# Side-chain replacements in a minibinder against a swarming motility protein

The target is a swarming motility protein from Pseudomonadota, possibly a single domain of it.

Target sequence: MNVHLFYSGCFSQWHKSDFSDNGLIFNCAEQYMMYSKALLFSDKSSASDILLAQHPRTQKMIGRKIKNFDEQIWLFFRGSIVFSANYAKFSQSDDLKSMLLNTGSSIIAEASPSDKIWGIGLAESDQLALNPKNWKGMNLLGIALMQVRASLRGENIELNKP

Starting binder: MSRKELIEKNKKQVEKLKEKVKKKNKNASPEKQEKVKKKFKIGEKHIKMHEEKIKSIKDLKVLEAHLNLALIGLEQLLFS

Predicted starting complex, target first:
């Protein structure tokens, strides 16, 4: 089983990528994720500010201060939200879709030494990162990306009907 | 696999996860067991909220992905 490690680039939540959902345009997956988080907690002011924020760092900072935040609700829904963000991102760009599909059947993993929720808690240069048994994080972003990959393969098959 | 079959598969996975958590905490302190019971109640509420949010999803592969990720979210809640 091959492992595709990433830390930056097209699989990053901060990668600049314009995509639409429900009549809104997002400039990266982080913006979608933070917008959805704000709506989950009925914080319309933060949702509006996030859509106006051009840089992912600002979008993340607003997301950290969302009103009425409940960690147990967020912990439950965050995976589905990140899936929705990345599904829109990778389905709406032929280049990004190709990059994701070209990972084949490999395990996709975010090699972040400091992120044990979205990443594996190991650096990309760490030899231990190539074996999932050594991972120190959940790799929730990698899991979401692999789910997007599987979904797009079904969509691609239907679009290529003779 | 039909929409009904995907949802039923997910319900079975949820029940298996609940049994795993109950078994792991069988000998836990009364305080720990009470915290686990509260998490079960919270988890059930969130599953119902999630079911409402995914009603509009037509693509079964997309639906399956959401169900898989909700199961992961439930596991994170119950084992936290």
């Amino acid at each position: 089983m091959n492992v595709h490690l990433f830390y930056s680039g097209c699989f990053s939540q901060w990668h600049k990528s314009d995509f639409s959902d429900n009549g809104l345009i997002f400039n990266c997956a982080e913006q979608y994720m933070m917008y959805s988080k704000a709506l989950l907690f009925s914080d319309k002011s933060s949702a509006s500010d996030i859509l106006l924020a051009q840089h992912p760092r600002t979008q993340k900072m607003i997301g950290r201060k969302i009103k009425n935040f409940d960690e147990q609700i967020w912990l439950f829904f965050r995976g589905s939200i990140v899936f929705s963000a990345n599904y829109a991102k990778f389905s709406q760009s032929d280049d990004l879709k190709s990059m994701l599909l070209n990972t084949g059947s490999s395990i996709i993993a975010e090699a972040s030494p400091s992120d044990k929720i979205w990443g594996i808690g190991l650096a990309e240069s760490d030899q231990l990162a190539l074996n999932p048994k050594n991972w120190k994080g959940m790799n929730l972003l990698g899991i979401a990306l692999m789910q997007v990959r599987a979904s797009l393969r079904g969509e691609n098959i239907e679009l290529n009907k003779p | 696999m039909s929409r009904k079959e995907l949802i039923e598969k997910n319900k079975k996975q949820v029940e298996k996860l609940k049994e795993k958590v109950k078994k792991k905490n069988k000998n836990a302190s009364p305080e720990k067991q009470e915290k686990v019971k509260k998490k079960f109640k919270i988890g059930e509420k969130h599953i119902k909220m999630h079911e409402e949010k995914i009603k509009s999803i037509k693509d079964l592969k997309v639906l399956e992905a959401h169900l898989n990720l909700a199961l992961i979210g439930l596991e994170q809640l119950l084992f936290s």

All structures and outcomes here are computed predictions, and none has been tested experimentally.

## Step 1: Ile47→Phe + Leu69→Lys + Leu74→Ile

Ile47 in binder helix 2 and Leu74 in helix 3 both rest against the target's Phe76, while Leu69, also in helix 3, covers target Gly79, Ser80 and Phe83. Together the replacements give a large predicted loss, and the starting design remains the parent sequence. The variant cannot be placed reliably on the target. Burying a lysine charge on a mostly nonpolar patch is a plausible cause, though any of the three could contribute.

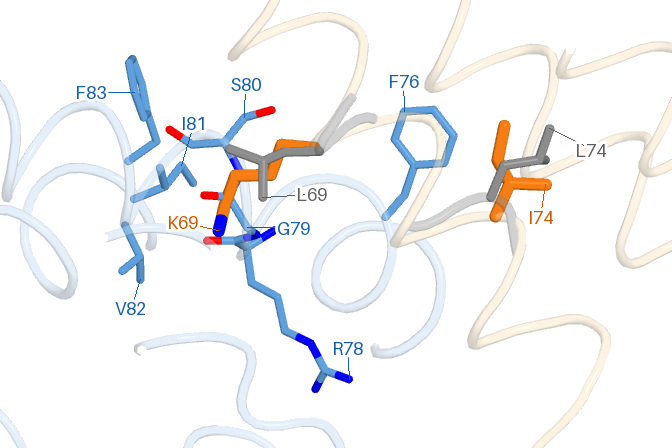
Leu69→Lys and Leu74→Ile laid onto the earlier pose near target Phe76, Gly79, Ser80 and Phe83, with old side chains gray, new ones orange and target residues blue. Throughout, dashed lines are the polar contacts of just the one model drawn; only those that persist from model to model count as bonds in the text.

## Step 2: Leu74→Val

This shortens the binder's Leu74, which lies against target Phe76. The variant underperforms badly in silico and is dropped. Val74 still meets the ring, and binder Asn68 picks up target Leu159, so the contacts don't explain the drop. Valine's poorer helix propensity may play a part.

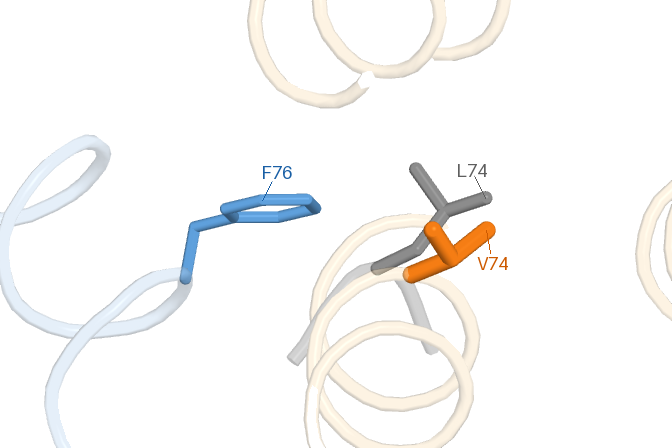
Leu74→Val beside target Phe76.

## Step 3: Gly73→Glu

Gly73, in binder helix 3, only grazes target Leu75 and Phe76. Glutamate here is expected to reduce affinity sharply and is not kept. No dependable binding mode emerges. Probably the helix approaches the target too closely to admit a long, charged side chain.

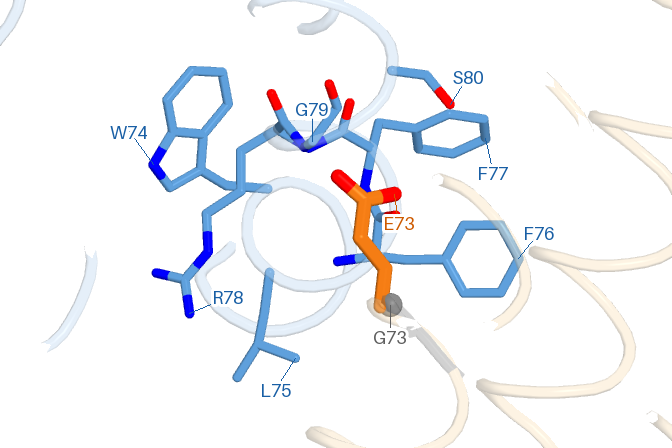
Gly73→Glu laid onto the earlier pose near target Leu75, Phe76 and Gly79.

## Step 4: Leu69→Met

The binder's Leu69 sits over target Gly79, Ser80 and Phe83. Methionine brings a large predicted gain, and this variant becomes the parent sequence. Met69 keeps those partners and extends to target Ile143 and Ala144. Its longer, unbranched chain seems to fill a nonpolar recess beyond leucine's reach. Binder His66 loses touch with target Ser80, and binder Gln76 with target Leu75, apparently at little cost.

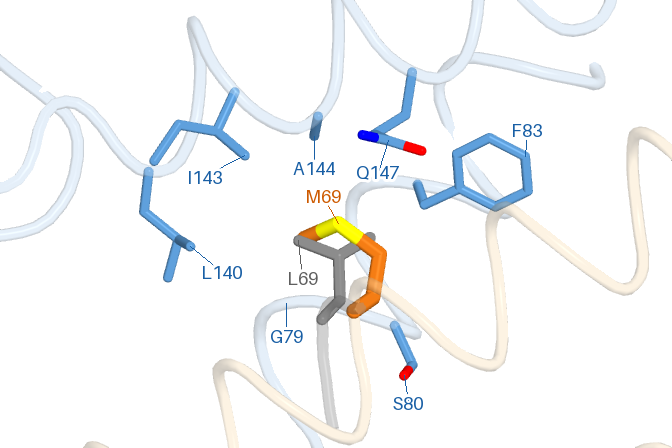
Leu69→Met among target Gly79, Ser80, Phe83, Ile143 and Ala144.

## Step 5: Lys53→Asp + Lys61→Thr + Gln76→Leu

Lys53, in binder helix 2, leans on target Phe77. In helix 3, Lys61 touches target Gly154 and hydrogen-bonds through its backbone to Ser151, while Gln76 hydrogen-bonds to target Arg78 and contacts Met138. The combination falls far short of the parent sequence in silico and is discarded. Thr61 adds a hydrogen bond to Ser151, but Asp53 hardly reaches Phe77, and Leu76 keeps Met138 without the Arg78 bond. Those losses may outweigh the addition.

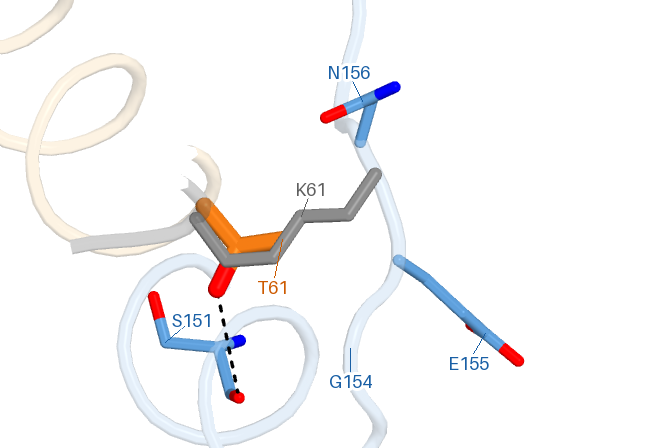
Lys61→Thr near target Ser151 and Gly154.

## Step 6: Ile47→Leu + Ala65→Asn + Leu74→His

Binder Ile47 and Leu74 flank target Phe76, and Ala65 in helix 3 faces target Phe83. The result is a predicted loss, so the parent sequence stands. Asn65 hydrogen-bonds to target Ser151 and the Gln147 backbone, and binder Ala70 gains a backbone bond to target Ser80. However, binder Lys61 loses its bond to Ser151, Leu47 only skims Phe76, and the more polar His74 now lies against that ring. The new hydrogen bonds may not repay the poorer nonpolar fit.

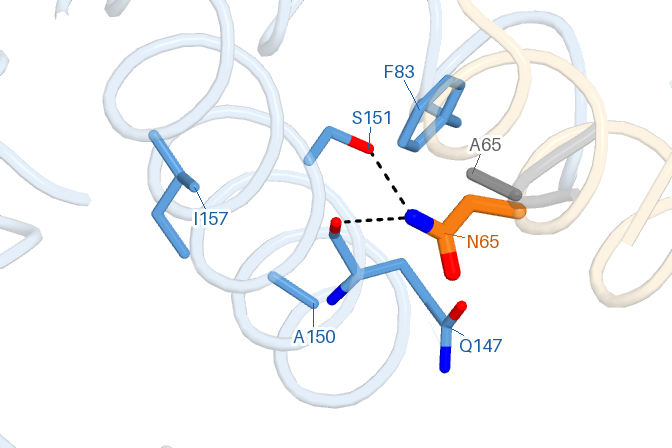
Ala65→Asn near target Phe83, Gln147 and Ser151.

## Step 7: Ile42→His + Ile47→Val + Leu74→Arg

Ile42, in binder helix 2, brushes target Gln72, and binder Ile47 and Leu74 contact target Phe76. This set is expected to reduce affinity and is set aside. His42 settles against Gln72, Val47 retains only a marginal contact with Phe76, and Arg74 stays on the ring. A less snug, more polar setting for Phe76 could be responsible, but the three effects cannot be separated here.

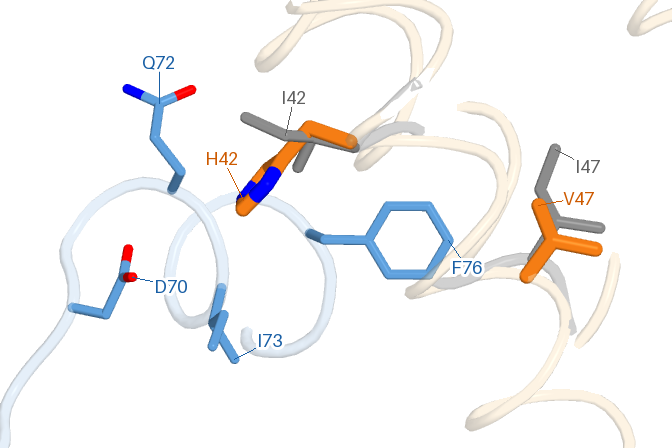
Ile42→His and Ile47→Val near target Gln72 and Phe76.

## Step 8: Lys22→Leu + Lys61→Ala + Glu64→Asn

Lys22, in binder helix 1, has no lasting target contact. Binder Lys61 meets target Ser151 and Gly154, and Glu64 in helix 3 just reaches target Asn156. The variant outperforms the parent sequence in silico and takes its place, with all three replacements carried forward.

Leu22 stays out of the interface, and Ala61 preserves the backbone bond to Ser151, which needs no lysine side chain. Asn64 lies against Asn156 and hydrogen-bonds to the backbone of target Ile157. Binder Ala65 also gains target Gln147, and binder Ile72 gains target Ile143. A short, neutral amide plausibly suits this loop, which carries Glu155 and Glu158, better than another carboxylate, although no replacement can be credited alone.

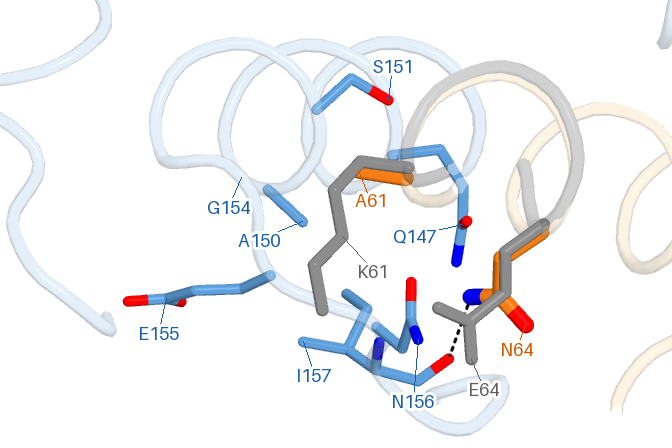
Lys61→Ala and Glu64→Asn beside target Ser151, Gly154, Asn156 and Ile157.

## Step 9: Ile47→Val

Binder Ile47 rests on target Phe76 and is now shortened on its own. Predicted affinity is essentially unchanged, and isoleucine stays. Val47 maintains the contact, while binder Ala61 gains target Glu155 and binder Met69 loses target Ile143. This tolerance points toward His42 or Arg74 as the trouble in step 7, though the parent sequence differed then.

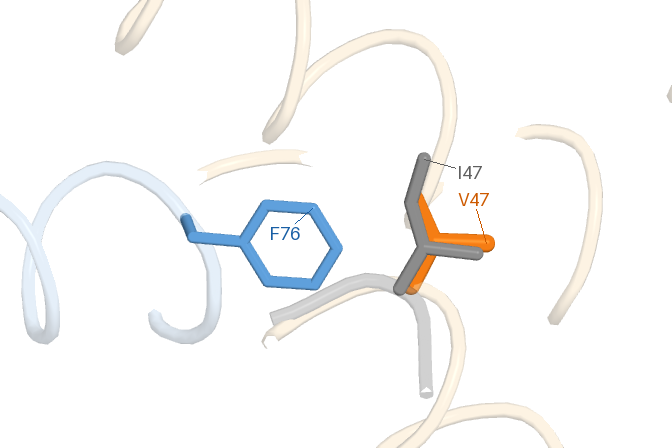
Ile47→Val beside target Phe76.

## Step 10: Lys9→Arg

Lys9 reaches from binder helix 1 to form a salt bridge with target Glu158. Arginine performs about equally in silico and is not adopted. It keeps the bridge and hydrogen-bonds to the backbone of target Asn156, which binder Leu6 and Ala61 also engage, while binder Ala65 loses target Gln147. Either positive side chain appears sufficient.

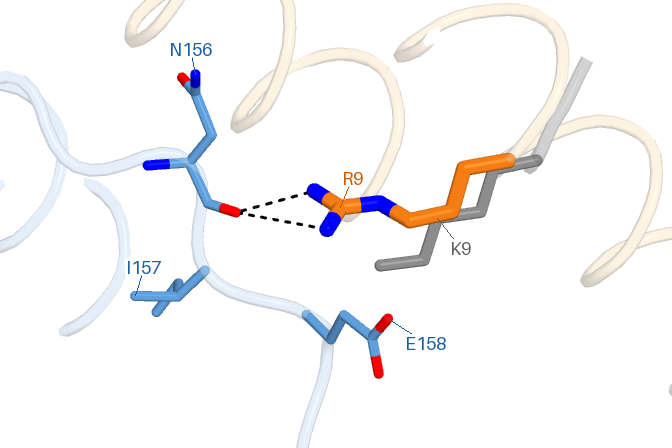
Lys9→Arg near target Asn156 and Glu158.

## Step 11: Gly73→Leu

The binder's Gly73 makes only glancing contact with target Leu75 and Phe76. A large predicted loss follows, and glycine is retained. The complex has no trustworthy modelled arrangement. Since nonpolar leucine fares as poorly as glutamate, lack of room is a likelier explanation than charge.

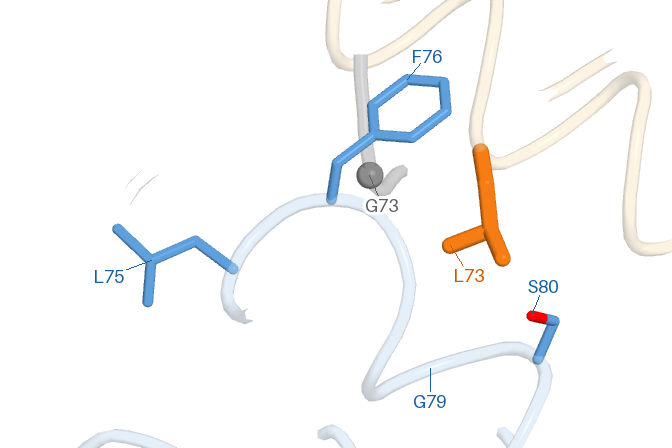
Gly73→Leu near target Leu75, Phe76, Gly79 and Ser80.

## Step 12: Leu6→His + Gly73→Asn + Gln76→Glu

Leu6, in binder helix 1, grazes target Asn156, and Gly73 skims target Leu75 and Phe76. Binder Gln76 touches target Leu75 and Met138 and hydrogen-bonds to Arg78. The trio is expected to reduce affinity greatly and is rejected. With the binder's placement uncertain, there is no telling whether Glu76 could pair with Arg78. Crowding at position 73 would fit steps 3 and 11, without clearing the other replacements.

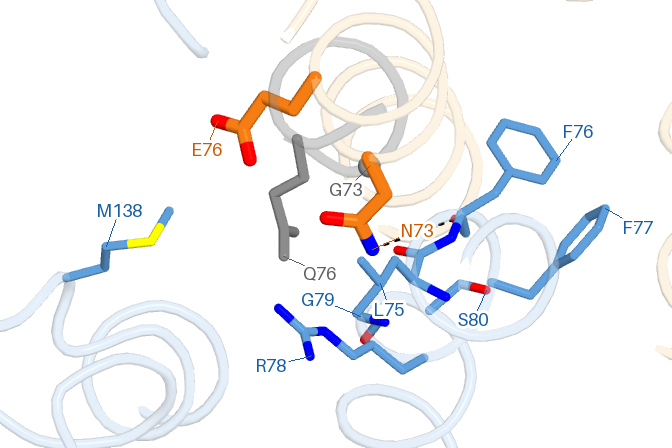
Gly73→Asn and Gln76→Glu near target Leu75, Phe76, Arg78 and Met138.

## Step 13: Leu77→Ile

Leu77, near the end of binder helix 3, contacts target Gln72. The replacement yields neither a predicted gain nor a loss, so leucine remains. Ile77 shifts to target Phe76 as binder Leu74 leaves it, and binder Gln76 hydrogen-bonds to the backbone of target Leu75. One aliphatic side chain seems to stand in for another at the ring.

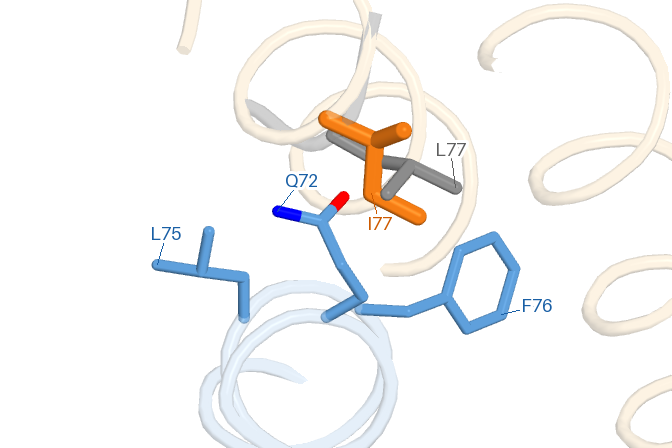
Leu77→Ile near target Gln72, Leu75 and Phe76.

## Step 14: Ala61→Val

Binder Ala61 nestles against target Ser151 and Gly154, with a backbone hydrogen bond to the serine. Valine underperforms by a wide margin in silico and is not kept. Val61 adds target Glu155 but loses that bond. Binder Arg3 and Leu6 gain contacts on the same target loop, while binder His46, across the interface, loses target Ile73, Phe76 and Phe77. This suggests that the whole binder tilts. Bulk alone is an unlikely cause, since lysine and threonine could both keep the bond.

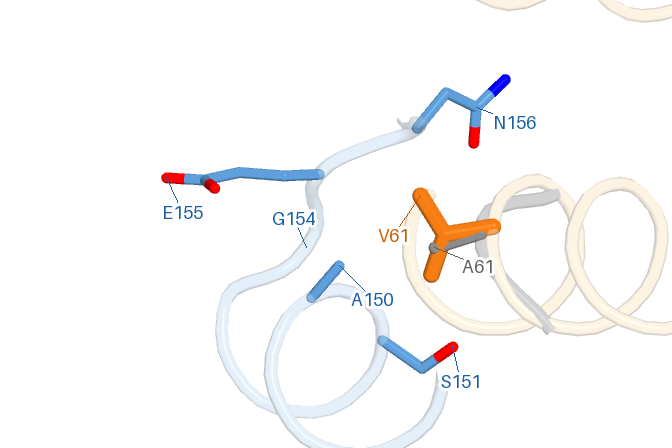
Ala61→Val near target Ser151, Gly154 and Glu155.

## Step 15: Asn68→Asp + Leu71→Ala + Gln76→Leu

All three lie in binder helix 3. Asn68 hydrogen-bonds to target Gln147 and the Ile157 backbone and, like Leu71, touches target Leu159. Gln76 bonds to target Arg78 and contacts Leu75 and Met138. The predicted loss is large, leaving the parent sequence in place. No reliable complex is obtained, so the cause is conjectural: aspartate lacks asparagine's hydrogen-bond donor, alanine would uncover Leu159, and leucine's side chain cannot bond to Arg78.

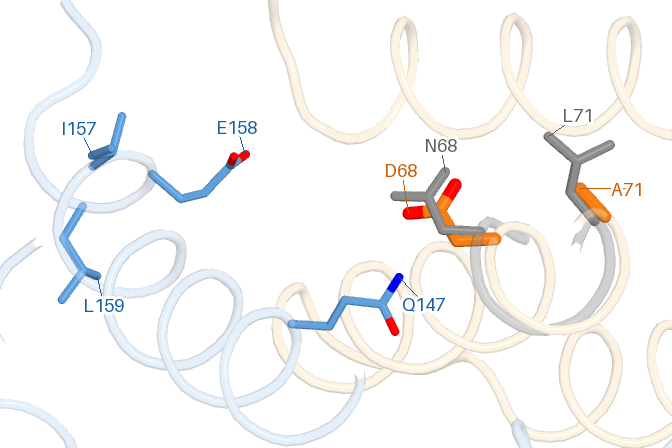
Asn68→Asp and Leu71→Ala near target Gln147, Ile157 and Leu159.

## Step 16: Met49→Ile

Met49, in binder helix 2, lies against target Phe77. Isoleucine is expected to leave affinity about where it was, and methionine is retained. Ile49 still meets the ring, although binder Lys53 loses it. Either hydrophobic residue seems adequate at position 49.

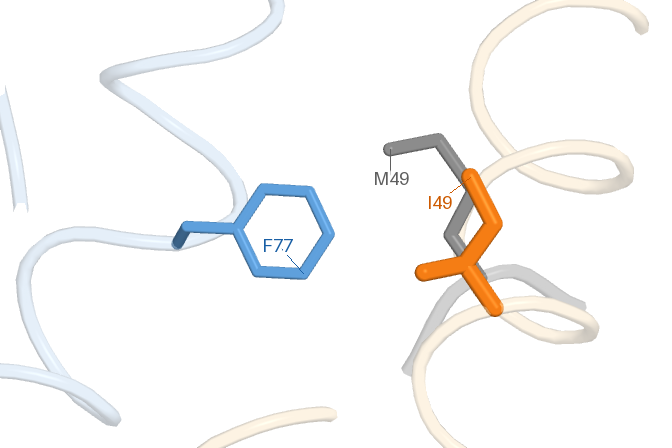
Met49→Ile beside target Phe77.

## The resulting design

The best design is the one from step 8, carrying Lys22→Leu + Lys61→Ala + Glu64→Asn + Leu69→Met. It far outperforms the starting binder in silico, and its interface is predicted with confidence.

Final binder: MSRKELIEKNKKQVEKLKEKVLKKNKNASPEKQEKVKKKFKIGEKHIKMHEEKIKSIKDLAVLNAHLNMALIGLEQLLFS

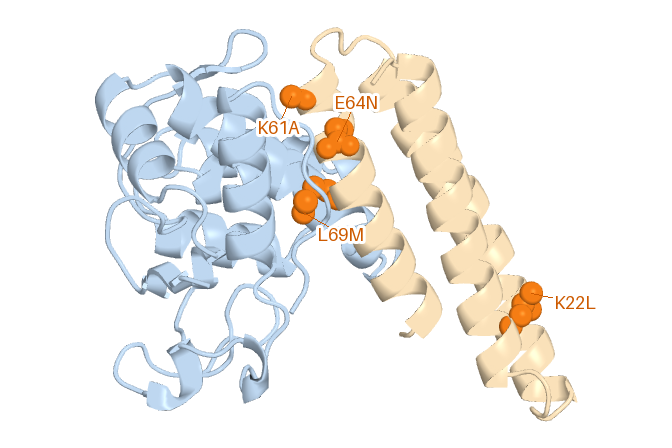
The whole final complex, with the target pale blue, the binder pale orange and side chains that differ from the start as orange spheres.

## What the predictions favor for this target

The predictions favor a largely nonpolar interface built on binder helix 3. Methionine at 69, the only replacement to give a predicted gain by itself, reaches past target Phe83 to Ile143 and Ala144. Binder Val62 and Ala65 help cover Phe83, Leu71 meets target Leu159, and Ile72 meets target Leu140, Ile143 and Leu159. Target Phe76 and Phe77 are covered by binder His46, Ile47, Met49, Lys53 and Leu74. Leucine is preferred at 74, whereas 47, 49 and 77 each accept a similar hydrophobic substitute.

Around this core, the favored design uses neutral amides: Asn64 and Asn68 for the target's Ile157 backbone, Asn68 also for Gln147, and Gln76 for Arg78. Their individual value is uncertain, because they were only changed in combinations. Alanine at 61 preserves the backbone bond to target Ser151, and lysine or arginine at 9 pairs with target Glu158.

The clearest things to avoid are valine at 61 or 74 and any replacement of Gly73, where every side chain tried accompanies a large predicted loss. On weaker evidence, the predictions also discourage a charge at 69 and removing the amides at 68 and 76.